# Side-chain choices in a minibinder against a cobalamin adenosyltransferase-like protein

The target was a cobalamin adenosyltransferase-like domain-containing protein from Chloroflexota, possibly a single domain of it.

Target sequence: MSLYQPEDKPRGSEGYQALHGWMAPPASSLSSAPLLELNAWLGIARAPAHSARVQAVLRVLQMDLQRMIEQSDASPTWDLATFVTERVRWLEQTRETMEHERRSRGSPELPGDTVTGAILDLLSVMTWRMQHGLHQEEAQADPAIQEYLERLPALLFTLARYEEDQADPYR

Starting minibinder sequence: SDEFLDELEKKAAESPENLAEFIEYLKKNIPANEEMLERYEARLEKDPGSKRIQKNVKKLKKRVKALKKALKKALKRAAS

Structure prediction before any mutation:
């Protein structure tokens, strides 16, 4: 509210649309807001990450989310179902590869051994809740987007454990 | 969505090039959605009471039917 004067309405949607694209919801859809929030949190997790590999994977996840967000403004040549099918395969393969390479097994007693890992643990829970919340709303995300989001938490868990290994050689 | 498909059908009516592009979109999208439907049906077998999965199976079945109908119509138009 401090961004608005009571009598001077901010220049309506033009002012909000002038915000940086990834931070402002698209004018046509509020259903993109959960994906925008997830994308922002992935960036917060990526920035302090110790492992370059974790950083690279998180960047790719952000690019996937950005492509799904942009689909709501659709190009006729873009095919969401094909995209998600390929990306889900990539998610599963990446998780399997990194799970094989991690040293620690199971989960820590508490989140928080690293900043990045703690945020990824939070995002695992948030993504799970988003899927349940989508069920309760009249406008549901496309089944393709739902499938991507269903597969994401397992990779985030593996990334958190991998990051913790990289940050502490004695784990 | 149905709105997206309607938009593409309008564009397809504008030129033979747009019609050909729409046909290629349909040929690509139908198998992708059929594969997704199969995965959701497998999940439904594991959790038959899930209303979310039930809704998605229904939505995907309806989408596949609409895409196939649109393809049949588009191919008929291209042949004339």
């Amino acid at each position: 509210m401090s961004l608005y004067q009571p009598e001077d309405k901010p220049r309506g949607s033009e002012g909000y649309q002038a915000l940086h694209g990834w931070m402002a919801p698209p004018a046509s859809s509020l259903s993109s807001a959960p994906l925008l929030e997830l994308n922002a949190w992935l960036g917060i997790a990526r920035a302090p990450a110790h492992s370059a590999r974790v950083q690279a994977v998180l960047r790719v996840l952000q690019m996937d989310l950005q492509r799904m967000i942009e689909q709501s403004d659709a190009s006729p040549t873009w095919d969401l179902a094909t995209f998600v099918t390929e990306r889900v395969r990539w998610l599963e393969q990446t998780r399997e590869t990194m799970e094989h390479e991690r040293r620690s097994r199971g989960s820590p007693e508490l989140p928080g051994d690293t900043v990045t890992g703690a945020i990824l643990d939070l995002l695992s829970v948030m993504t799970w809740r988003m899927q349940h919340g989508l069920h309760q709303e009249e406008a549901q995300a496309d089944p393709a987007i739902q499938e991507y989001l269903e597969r994401l938490p397992a990779l985030l868990f593996t990334l958190a454990r991998y990051e913790e290994d990289q940050a502490d050689p004695y784990r | 969505s149905d709105e997206f498909l309607d938009e593409l059908e309008k564009k397809a009516a504008e030129s033979p090039e747009n019609l050909a592009e729409f046909i290629e979109y349909l040929k690509k999208n139908i198998p992708a959605n059929e594969e997704m439907l199969e995965r959701y049906e497998a999940r439904l077998e594991k959790d038959p009471g899930s209303k979310r999965i039930q809704k998605n199976v229904k939505k995907l079945k309806k989408r596949v039917k609409a895409l196939k109908k649109a393809l049949k119509k588009a191919l008929k138009r291209a042949a004339s």

All complexes were modeled, so structures and binding outcomes alike are predictions rather than measurements.

## 1. Position 36

Mutating the binder from M to F at position 36 was predicted to worsen binding. The methionine, in helix 2, had nestled against the target's A81, P143 and A144. The variant could not be placed reliably, so its contacts offered no explanation, though a rigid ring may have been too bulky here. The starting design remained the incumbent.

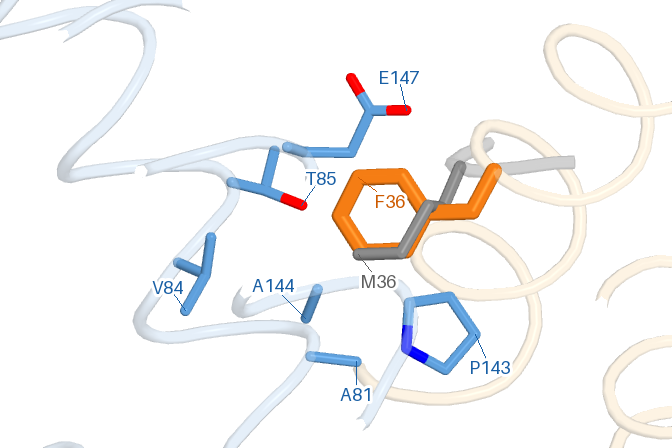
M to F at binder position 36 near target A81, P143 and A144, with the old side chain gray, the new one orange and target residues blue. Here and below, any dashes link polar atoms that lie close in one sampled model; a bond that most other predictions lack is treated as absent in the text.

## 2. Position 39

With R to A at position 39, computed binding stayed about level. This helix 2 arginine had formed a salt bridge with target E147 but also lay near the positive target R151. Alanine gave up both attraction and repulsion, which may have roughly canceled, while binder M36 and Y40 picked up contacts with E147. The incumbent kept its arginine.

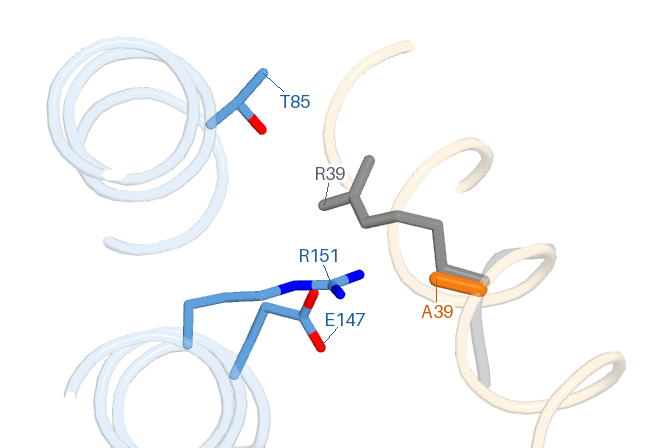
R to A at binder position 39, with target T85, E147 and R151.

## 3. Position 60

Changing L to M at position 60, in helix 3, left predicted affinity essentially unchanged. Either side chain rested on target P143. The binder shifted, gaining contacts at target W78 and T85 while loosening others at D79, A81 and P143, apparently an even exchange. Leucine stayed.

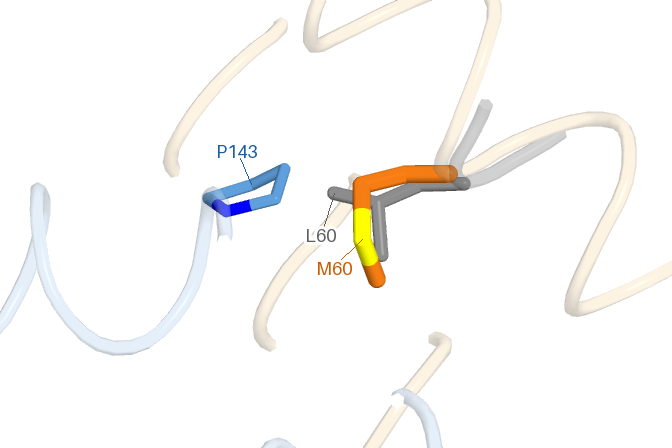
L to M at binder position 60 beside target P143, with the old binder overlaid on the new pose.

## 4. Positions 29 and 36

Together, N to S at position 29 and M to L at position 36 were expected to enhance affinity greatly. Both lay in helix 2. The asparagine had leaned on target D79, whereas serine only grazed T82. Leucine kept methionine's contact with target A144 and lay against E147 in place of A81 and P143.

Nearby, binder E35 settled onto target T85, and binder R39 gained a salt bridge to target E92 while escaping R151. A compact, branched side chain at 36 may have seated the helix better, but neither mutation was tried alone, so the credit belonged to the pair. This variant became the incumbent.

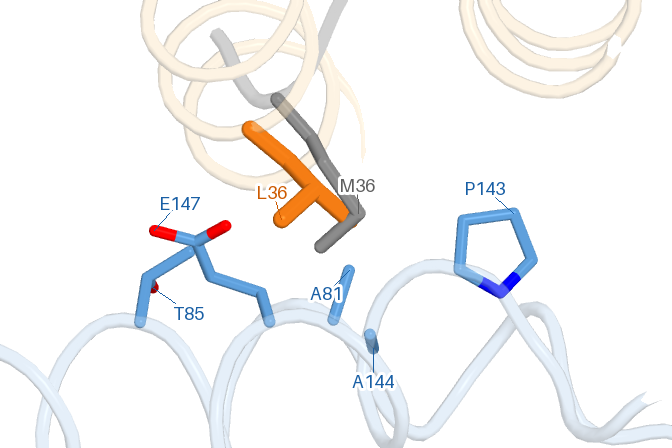
M to L at binder position 36, with target A81, P143, A144 and E147.

## 5. Position 39

Computed binding went down with R to I at position 39. Isoleucine still touched target E147 but could not replace arginine's salt bridges to E92 and E147. Arginine had been dispensable in the starting design, so its value probably grew once it reached E92 and cleared R151. The incumbent was retained.

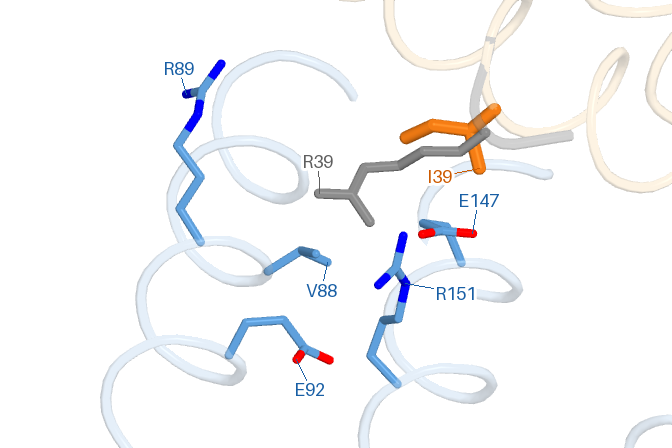
R to I at binder position 39, with target E92, E147 and R151.

## 6. Position 63

The variant with R to F at position 63 was predicted to bind about as well as the incumbent. This helix 3 residue traded a salt bridge with target D142 for contact with D79, and binder K59 slipped off target P143. The new packing may have offset these losses. The mutation was not kept.

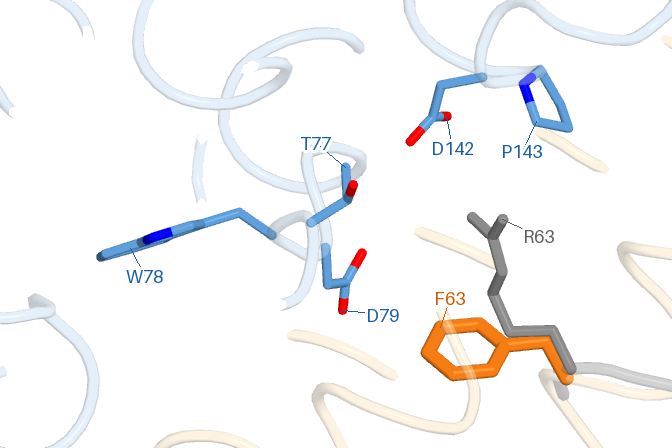
R to F at binder position 63, with target D79 and D142.

## 7. Position 4

Going from F to W at position 4, in helix 1, made little difference to computed binding. Phenylalanine had touched target P76, while the larger tryptophan spread across T77, W78 and D79 in the same loop. Broader aromatic contact here evidently added little, and the incumbent stood.

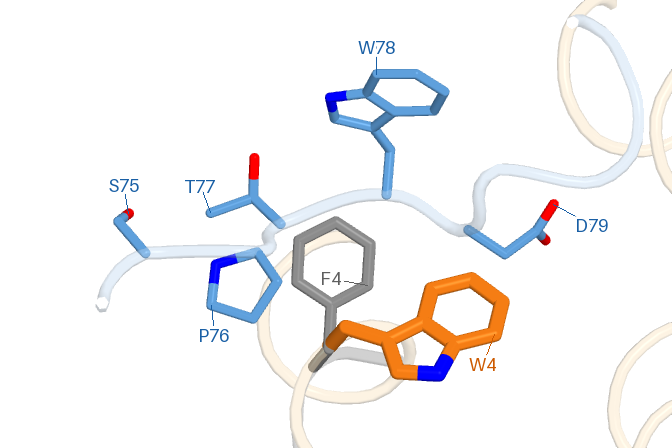
F to W at binder position 4, with the target loop from S75 to D79.

## 8. Positions 32 and 55

Combining A to I at position 32 with K to N at position 55 was predicted to destabilize the complex. Alanine, in helix 2, had fitted against target A81 and T82. Isoleucine kept T82 but moved from A81 to T85 and E86, and binder E35 lost its hold on T85. Position 55, in helix 3, made no lasting target contact in either form. Crowding at 32 was a plausible but unproven cause, and both mutations were dropped.

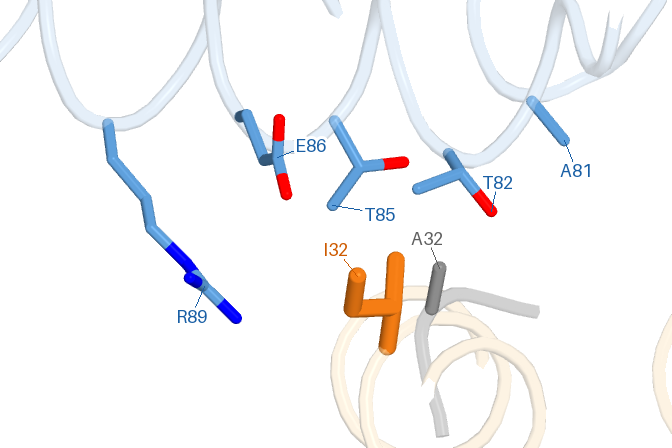
A to I at binder position 32, with target A81, T82, T85 and E86.

## 9. Position 1

Predicted affinity held roughly steady after S to M at position 1. The terminal serine had no persistent partner, whereas methionine reached target D79, as did binder F4. Contacts from a chain end may have been too mobile to matter. The mutation was not carried forward.

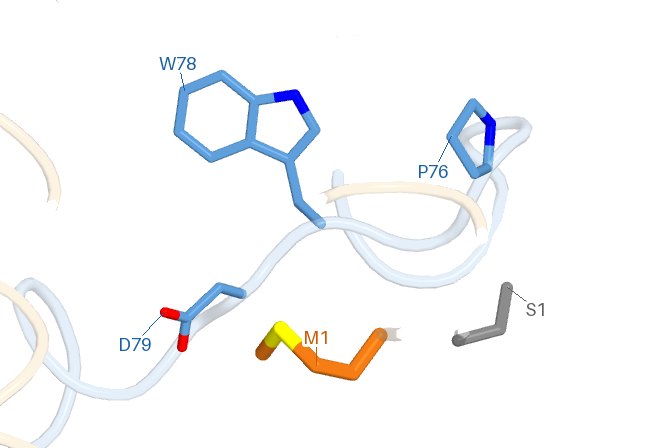
S to M at binder position 1, with target P76, W78 and D79.

## 10. Positions 5 and 33

A variant carrying L to M at position 5 and N to R at position 33 was predicted to bind worse. Position 5, in helix 1, stayed clear of the target. In helix 2, asparagine had only brushed target A81; arginine pressed against it and formed a salt bridge with D142. However, the binder shifted and its R63 lost that same aspartate. The new bridge may merely have displaced the old one, although the mutations' effects could not be separated. Neither was adopted.

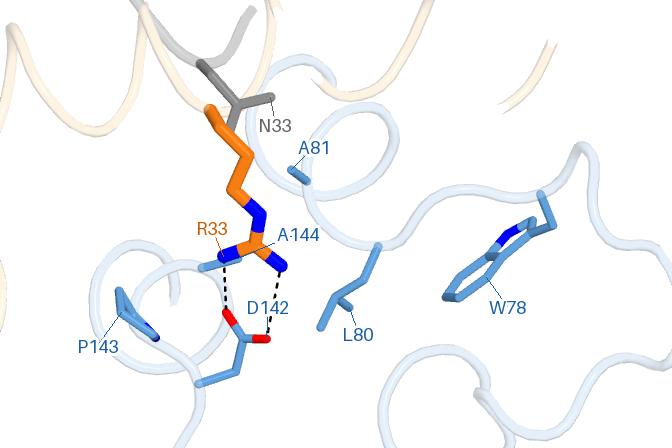
N to R at binder position 33, with target A81 and D142.

## 11. Positions 5 and 39

Pairing L to F at position 5 with R to K at position 39 was expected to reduce affinity. Position 5 again had no stable target contact. Lysine preserved the salt bridge to target E147 but not to E92, and binder E35 lost target T85 and R89. Arginine's broad guanidinium group may span the glutamates better than lysine's amine, though the other mutation could also have contributed. The incumbent was unchanged.

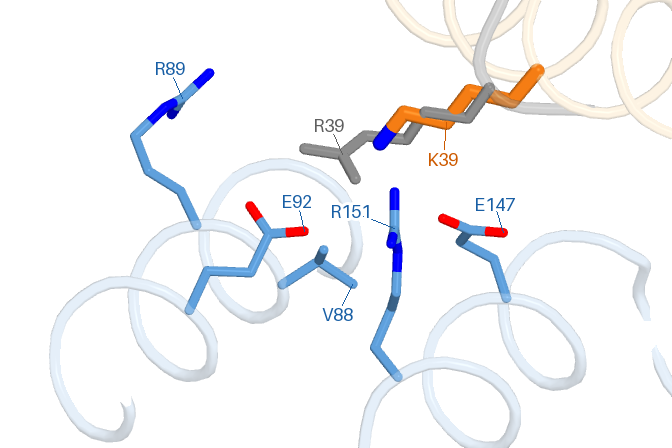
R to K at binder position 39, with target R89, E92 and E147.

## 12. Position 56

Computed binding fell with N to D at position 56, in helix 3. Both residues lay against target P143, but only asparagine hydrogen-bonded to Q146. Aspartate lacks the amide's donor group and brought negative charge toward an already acidic surface, either of which could explain the decline. Asparagine was kept.

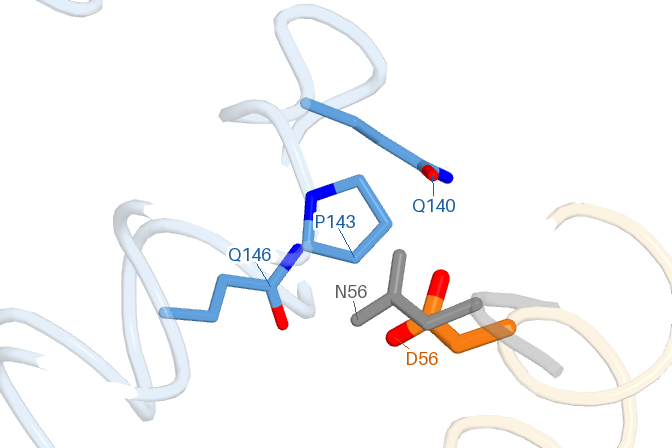
N to D at binder position 56, with target P143 and Q146.

## 13. Position 40

Substituting Y to T at position 40, in helix 2, had no clear effect on predicted binding. Tyrosine had covered target P143 and hydrogen-bonded to the backbone of P143 and E147, all of which the shorter threonine gave up. Binder R43 did move away from the like-charged target R151, but the contacts did not fully explain this tolerance. The incumbent kept tyrosine.

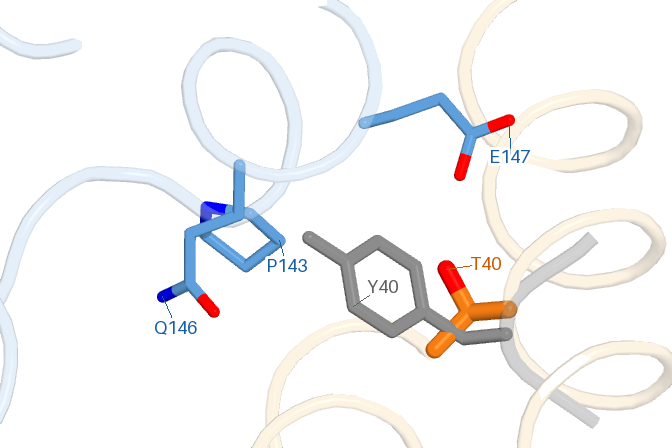
Y to T at binder position 40, with target P143, Q146 and E147.

## 14. Position 11

The mutation K to W at position 11, in helix 1, was predicted to stabilize the complex. Lysine had made no consistent target contact, whereas tryptophan lay against target P76 and T77. The binder shifted, bringing its E21 into a hydrogen bond with T77 and its Y25 against the same residue. Aromatic rings pair well with proline, and this one probably helped anchor the loop. The variant became the incumbent.

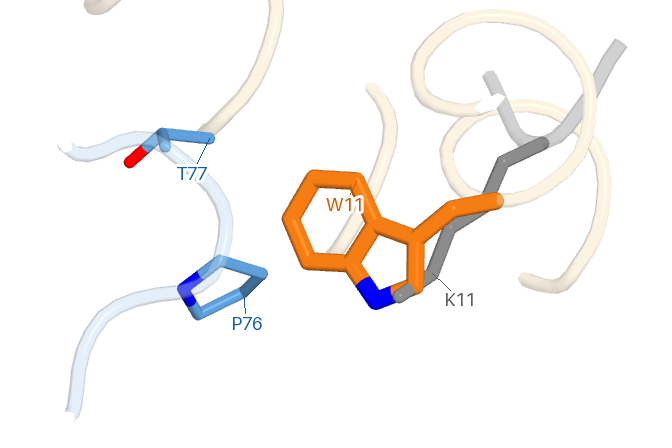
K to W at binder position 11, with target P76 and T77.

## 15. Position 4

Computed binding went up with F to K at position 4. In the incumbent, phenylalanine made only glancing contact with target P76. Lysine instead hydrogen-bonded to the backbone of target W78, and its charge may have suited the neighboring D79. Since tryptophan had earlier added nothing here, a polar interaction seemed more useful than extra ring surface. This mutation was kept.

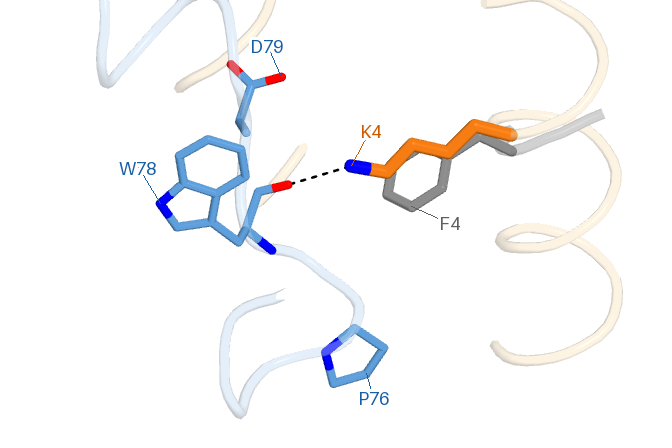
F to K at binder position 4, with target P76, W78 and D79.

## What the target wants from a binder

The best design carried K4, W11, S29 and L36. It had a confidently modeled interface and was predicted to bind far better than the starting design.

Final sequence: SDEKLDELEKWAAESPENLAEFIEYLKKSIPANEELLERYEARLEKDPGSKRIQKNVKKLKKRVKALKKALKKALKRAAS

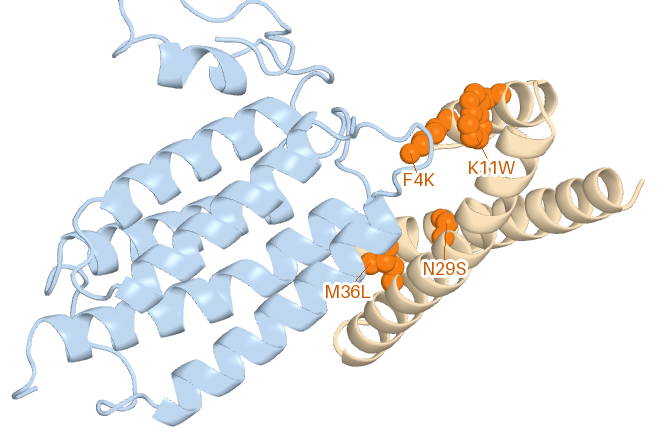
The final complex, with the target pale blue, the binder pale orange and side chains that differ from the start as orange spheres.

Along the target loop from S75 to D79, the predictions favored a large aromatic at binder position 11 over P76 and T77, and a hydrogen-bond donor at 4 for the W78 backbone. Binder E21, Y25 and S29 completed this patch, with the serine hydrogen-bonding to target D79 in the final model.

At the center, they favored modest nonpolar side chains: alanine at 32 against target A81 and T82, and leucine at 36, introduced alongside S29, among target A81, T85, A144 and E147. Beside these, binder E35 met target T85 and R89.

On the acidic helical surface, they favored arginine at 39, bridging target E92 and E147, and a neutral amide at 56 for Q146. Binder R43 and R52 paired with target E150, but were never varied. Positions 40 and 60, on target P143, and 63, by D142, each tolerated a substitution without predicted gain.

The predictions argued against an aromatic ring at 36, negative charge at 56, and replacing R39 once it reached both glutamates. More tentatively, because each came with another mutation, they disfavored added bulk at 32 and an arginine at 33 competing for target D142.